User: The target is a bacterial thioredoxin-like fold domain-containing protein: MKIQVAGPGCPRCKETHKNVINACAELNLAADVEYITDIAKITQLGILATPAVIVDGKVVLSGRMPTVEELKRLLQK

The starting antibody Fv, with heavy (HC) and light (LC) chains each numbered sequentially, is: VH: QVQLVQSGAEVKKPGASVKVSCKAFGYTSTDYYMHWVRQAPGQGLEWVGWIAMKSGITNYAQKFQGRVTMTRDTSISTAYMELSRLRSDDTAVYYCARLDISDPYFDIWGQGTMVTVSS VL: DIQMTQSPSSVSASVGDRVTIACRASESINNALNWYQQRPGKAPQLLIYAADFLSSGVPSRFSGSGSGTDFTLTINSLQPEDFATYYCQQILTKPPTFGGGTKLEIK

Co-folded model of the target and the binder:
């Protein structure tokens, strides 16, 4: 499973990345988590708002910081 | 405080091009997308595309691919949308709208530019 | 593309009424949903972002709810300035599509 967190480094984006790591740990998921801060790459991914969470190429969250519990629900689908 | 001011109304003939400008006042950051949205008379909102102000990278709605060009000049905080090979169904108010990619609490819209395409 | 369907297309209501407007996405957009208010002759303005967060300066009589595919905008105690057209927009993936709008008219 590949998870990408997209955001240019704002506090909400950094917290989102941390919460993804924590959600993966709580679920015992072997996930490859990437944090993307490059605006050009974020734009090429078609991200409309940050923070964004992308799971295996599909954007699952855009425009707000998720909680760890919310991420656990999203990642178990 | 922060304000988007668009160029004035345009009347064009079919087959012509139009270039609408959108100048930002009261804000110096380039870390945002400028979106363009149009609204035909009595109709809903239709997304045209965006330009990333810092990089100049664009994304266009497929319907406009090949006819629209979005550019910007960061030295004067201005974005441009050019639509070519105009048709009568391109008659609409064209809005620019700023969405700050990292701060979703704020949006700003220009006042709109009426583009009328008639023979 | 993700299609956004609003209902009703118009509603007549009186000052003081509670009004509910629905928006449905053709596939899950989680919470990536904006609501806009557009008064006649004016540009749209952001009302609600991320499905249920009020934009700065928006009165508390406005609220949003929903997740996934079904979303609701609620206006409690309708005021004269609330007679406008309301649009939802998904912002999960490009293109960021709008709903068809709901016109709120004075009864």

Expert: All structures and binding effects here are computed; none is measured.

User: The first step is LC K to N at position 94, where the lysine rests against target G46. Would that make a poorer binder?

Expert: No, a better one is predicted, and it becomes the reference. N94 hydrogen-bonds to the backbone of target G46 and touches target L48. A short amide probably fits this loop better than a long, charged side chain.

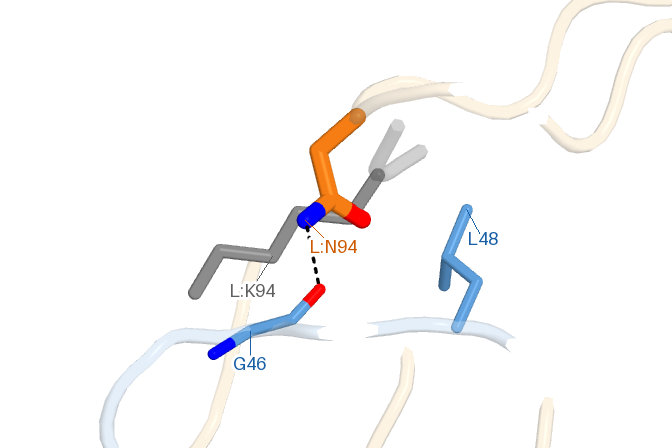
LC K to N at position 94, with the old side chain gray, the new one orange, and target G46 and L48 blue. Dashes in these pictures mark polar contacts in a single prediction; the text goes by what most predictions agree on, which may be fewer bonds.

User: LC P96 touches target L48. Estimate whether P to V at position 96 improves, impairs or maintains binding.

Expert: It likely maintains predicted binding, so the reference keeps proline. Valine also meets target L48, suggesting that either small nonpolar residue serves.

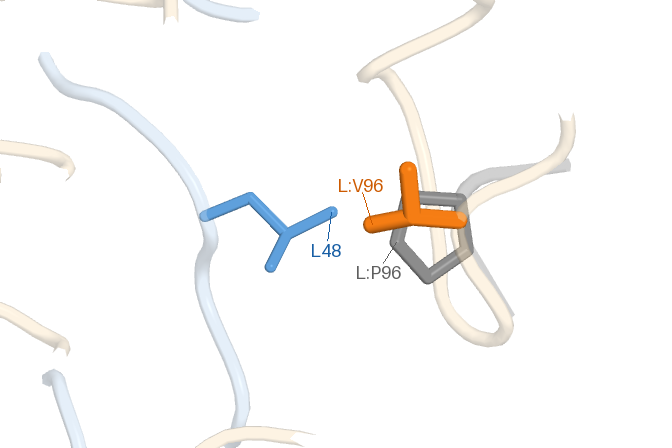
LC P to V at position 96, beside target L48.

User: Take HC A to N at position 52 with LC E to D at position 27. The alanine touches target T43, and the glutamate forms a salt bridge with target K58. Does this retain, exceed or fall short of the reference's binding?

Expert: It is predicted to fall far short, with no reliable pose. Asparagine may crowd the interface, or aspartate may be too short for the bridge, but neither mutation is isolated.

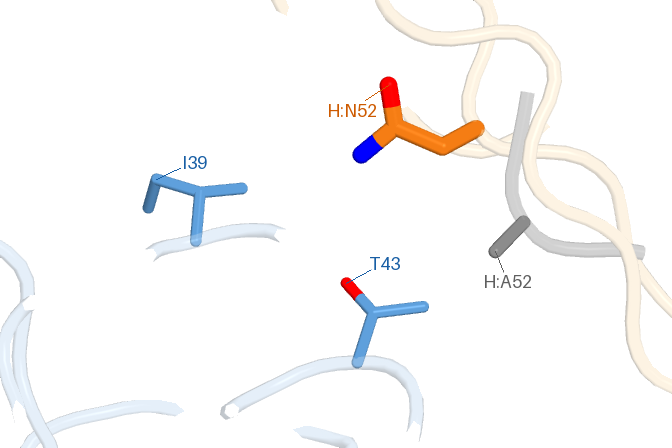
HC A to N at position 52, near target I39 and T43.

User: LC N94 bonds to target G46 and touches L48. After N to I at position 94, does binding go down?

Expert: Yes, predicted binding drops. Isoleucine touches both residues but loses the hydrogen bond, and new contacts from HC W50 and I57 to target T43 do not compensate. The amide seems to suit this spot better.

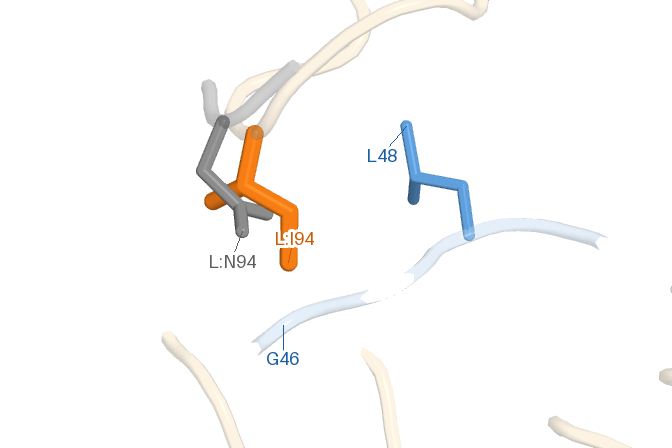
LC N to I at position 94, beside target G46 and L48.

User: Suppose HC D to I at position 31 comes with LC A to D at position 32. HC D31 lies against target I39, and LC A32 grazes target S62. Is the binder poorer?

Expert: Yes, it is modelled as poorer. HC I31 has no lasting contact, while LC D32 hydrogen-bonds to the backbone and side chain of target S62. Some packing is gained elsewhere, but HC Y33 leaves target T43 and LC N94 loses its bond to target G46. Burying a charge may cost more than the new bonds repay, though either mutation could be responsible.

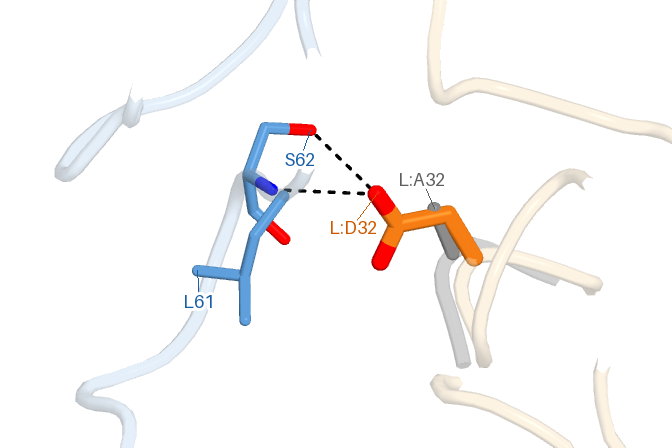
LC A to D at position 32, near target L61 and S62.

User: What is your estimate for LC A to Q at position 32 alone, replacing that light touch on target S62?

Expert: It is expected to impair binding, and no dependable pose emerges. Both larger, polar replacements appear in poorer designs, hinting that space here is tight.

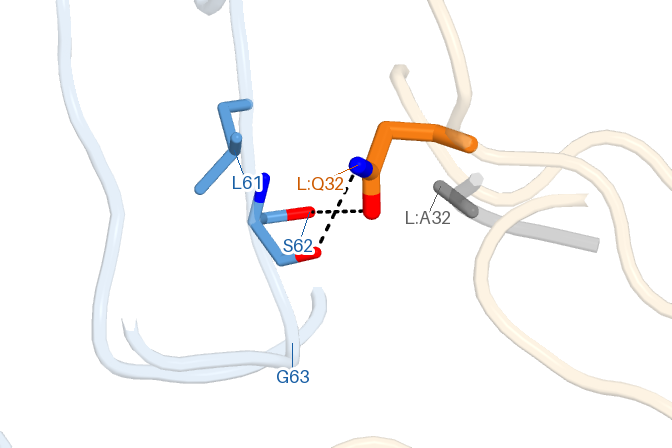
LC A to Q at position 32, near target L61, S62 and G63.

User: The backbone of LC I91 hydrogen-bonds to target S62. How does I to Q at position 91 compare with the reference?

Expert: Its computed binding falls short. Glutamine lies against target L48, and the backbone bond is gone. A branched, nonpolar side chain may seat this loop better.

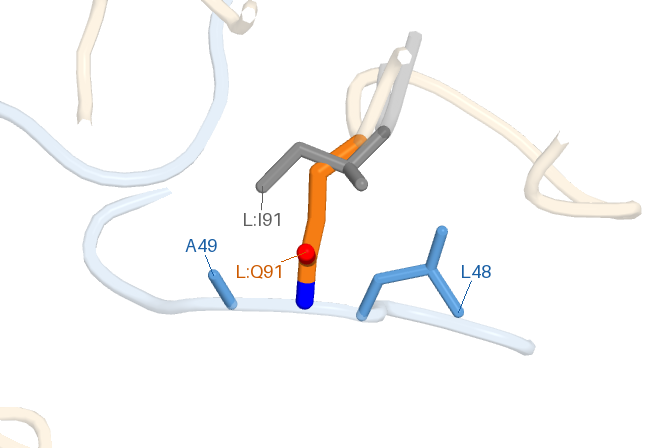
LC I to Q at position 91, near target L48 and A49.

User: HC I57 leans on target Q44. Does I to F at position 57 lower binding?

Expert: No, predicted binding stays level, and isoleucine stays. Phenylalanine keeps that contact, while the HC S102 backbone gains a hydrogen bond to target R12. The extra bulk seems merely tolerated.

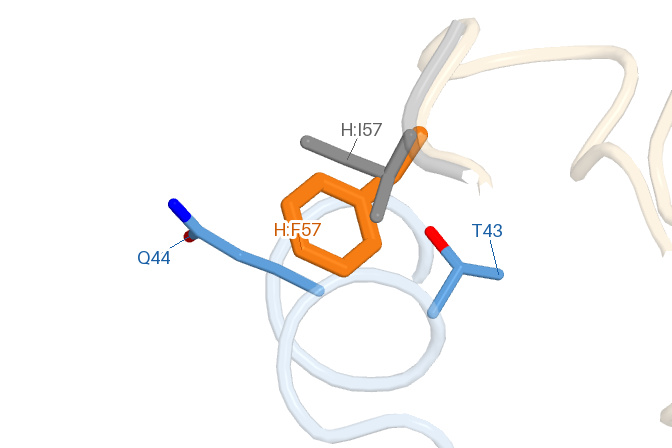
HC I to F at position 57, near target T43 and Q44.

User: Suppose HC D to G at position 103 joins LC N to D at position 31. HC D103 has no stable target contact, and LC N31 rests against target R64. Would binding suffer?

Expert: Yes, severely in the prediction, with no trustworthy pose. Aspartate near arginine looks attractive, but the pair fails. Glycine might loosen the third HC binding loop, though there are no contacts to settle the cause.

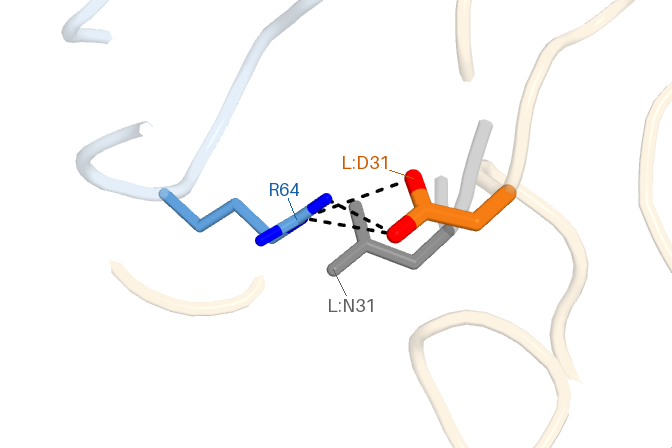
LC N to D at position 31, beside target R64.

User: HC L99 only brushes target L48. Would L to Q at position 99 improve, impair or maintain binding?

Expert: It improves predicted binding and becomes the reference. Glutamine hydrogen-bonds to the backbone of target L48, which leucine's side chain cannot do. HC W50 and I57 also meet target T43, and the HC S102 backbone bonds to target R12. Giving the target's loop backbone a polar partner probably explains the gain.

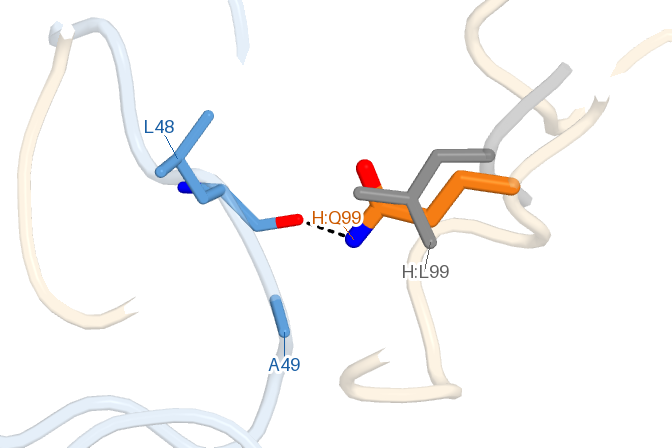
HC L to Q at position 99, near target L48 and A49.

User: HC S102 now has that backbone bond to target R12. Does S to E at position 102 match, exceed or trail the reference?

Expert: It roughly matches in computed binding, so serine remains. Glutamate only skims target C10, R12, T50 and G63. No salt bridge forms, and the lost bond appears dispensable.

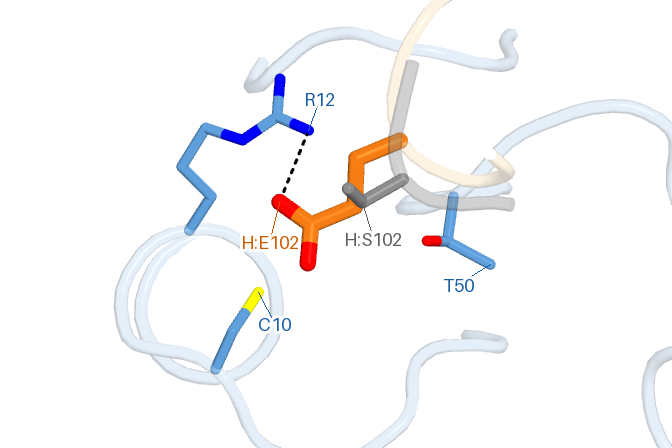
HC S to E at position 102, near target C10, R12 and T50.

User: HC W50 sits against target T43. After W to Y at position 50, does binding fall?

Expert: No, it is predicted to hold, and the reference is unchanged. Tyrosine meets target L48 instead, while HC Y33 gains a hydrogen bond to target T43, plausibly an even trade.

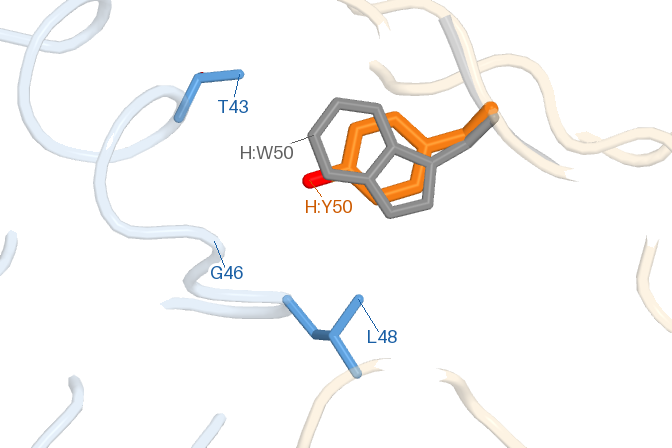
HC W to Y at position 50, near target T43, G46 and L48.

User: Suppose the HC carries K to S at position 54 and S to T at position 55. K54 has no persistent contact, and S55 grazes target T43. Is this a poorer binder?

Expert: No, it is modelled as better, and both mutations enter the reference. HC S54 brushes target I39, while HC T55 nestles against target I39 and A40 and hydrogen-bonds to T43. HC I57 also reaches target A40. Threonine's methyl and hydroxyl seem to suit this partly nonpolar helix, although the credit belongs to the pair.

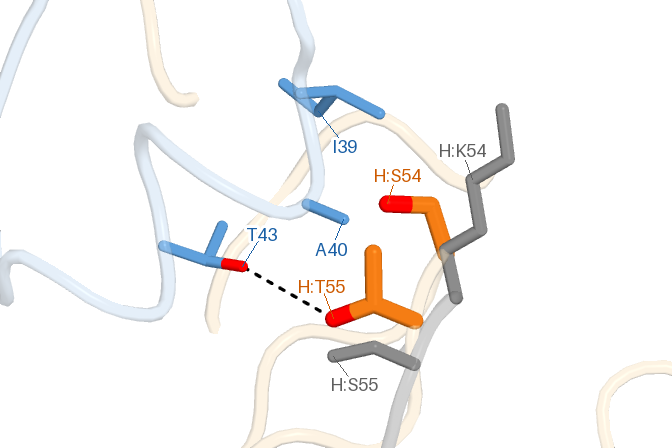
HC S to T at position 55 and K to S at position 54, near target I39, A40 and T43.

User: Estimate the effect of HC I to L at position 101 with LC N to Y at position 30. HC I101 touches target T50 and bonds to it backbone to backbone. LC N30 hydrogen-bonds to target R64 and the V60 backbone.

Expert: Binding is expected to be maintained, and neither mutation is kept. Leucine preserves the T50 contacts and adds target I39. Tyrosine trades the asparagine's bonds for packing against target V60 and L74, which may compensate.

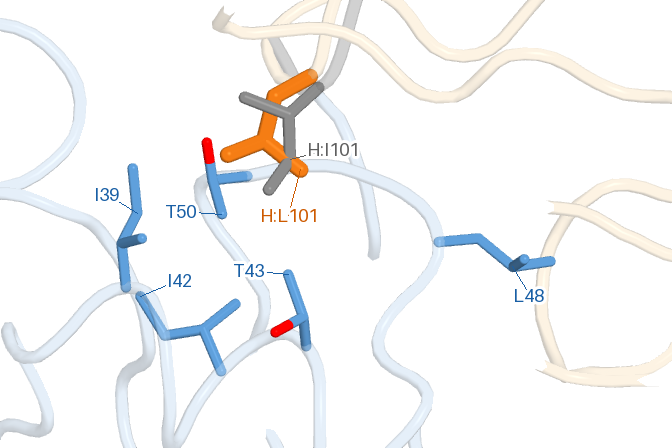
HC I to L at position 101, near target I39, L48 and T50.

User: Consider LC N to F at position 30 and N to H at position 94. N30 bonds to target V60 and R64, while N94 now just lies against target L48. Is the reference's binding retained?

Expert: No, the prediction falls far short. Phenylalanine meets target V60 and L74, but histidine scarcely reaches target G46 and L48. HC W50, T55 and I101 lose packing against target T43, I39 and T50, respectively. Since tyrosine makes the same contacts as phenylalanine in a level design, histidine is the likelier cause, though unproven.

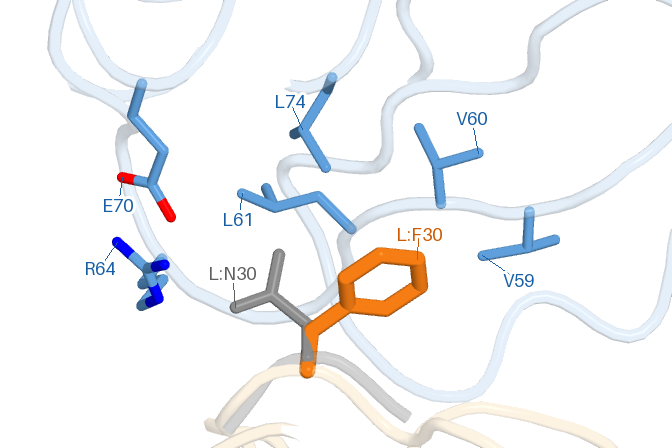
LC N to F at position 30, near target V60, R64 and L74.

User: Starting from those same contacts, does binding go down after LC N to I at position 30 and N to S at position 94?

Expert: Yes, predicted binding drops sharply. Isoleucine touches target V60 without hydrogen bonds, and serine touches target L48. HC W50 gains target L48, but HC Y33, T55 and I101 lose packing against target I47, I39 and T50, respectively. Together, these LC mutations may shift how the HC sits.

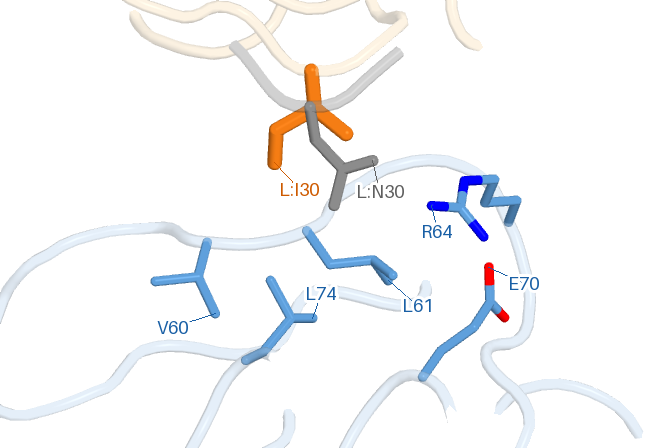
LC N to I at position 30, near target V60, L61 and R64.

User: Suppose the HC has T to N at position 55 and Q to R at position 99. T55 contacts target I39, A40 and T43, and Q99 bonds to the target L48 backbone. Would it bind more poorly?

Expert: Yes, far more poorly by prediction, without a credible pose. Arginine may be too large, and asparagine lacks threonine's methyl, but their effects cannot be separated.

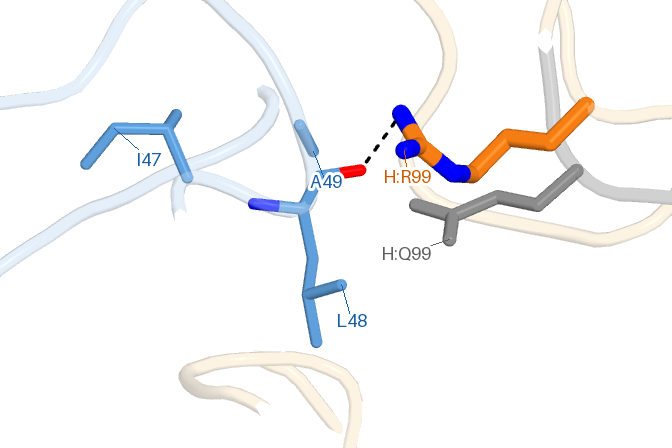
HC Q to R at position 99, near target I47, L48 and A49.

User: Which design is best overall?

Expert: The one carrying LC N94 with HC S54, T55 and Q99. It has a confidently modelled interface and is predicted to bind far better than the start: VH: QVQLVQSGAEVKKPGASVKVSCKAFGYTSTDYYMHWVRQAPGQGLEWVGWIAMSTGITNYAQKFQGRVTMTRDTSISTAYMELSRLRSDDTAVYYCARQDISDPYFDIWGQGTMVTVSS VL: DIQMTQSPSSVSASVGDRVTIACRASESINNALNWYQQRPGKAPQLLIYAADFLSSGVPSRFSGSGSGTDFTLTINSLQPEDFATYYCQQILTNPPTFGGGTKLEIK

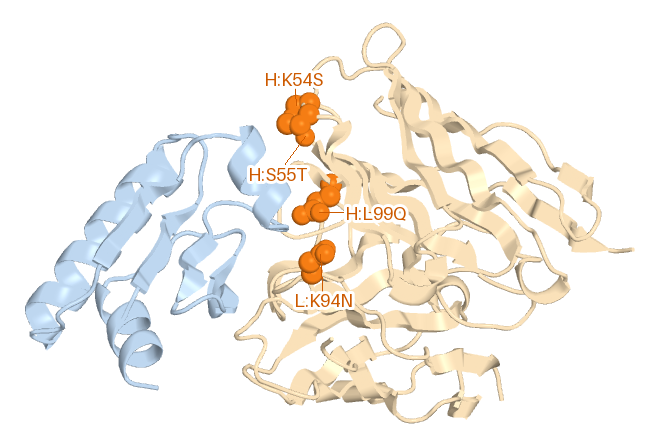
The final complex, with the target pale blue, the binder pale orange and the mutated side chains as orange spheres.

User: What does this target want from a binder?

Expert: The predictions favor neutral amides along the target loop from G46 to L48. HC Q99 bonds to its backbone, and LC N94 outperforms lysine and isoleucine, although its own bond does not persist. HC Y33 and LC I91 and P96 give target L48 nonpolar surroundings, while HC I101 pairs with the target T50 backbone.

At the target helix from I39 to Q44, they favor the small hydroxyl pair HC S54 and T55, with an aromatic at HC 50 and a hydrophobic residue at HC 57. Across the interface, LC E27 pairs with target K58, LC L92 covers target V59 and L61, and LC N30 and N31 bond to target R64.

They disfavor larger polar residues at LC 32 and glutamine at LC 91. The steepest predicted losses come from paired mutations, so the caution applies jointly: HC 52 with LC 27, HC 103 with LC 31, LC 30 with LC 94, and HC 55 with HC 99.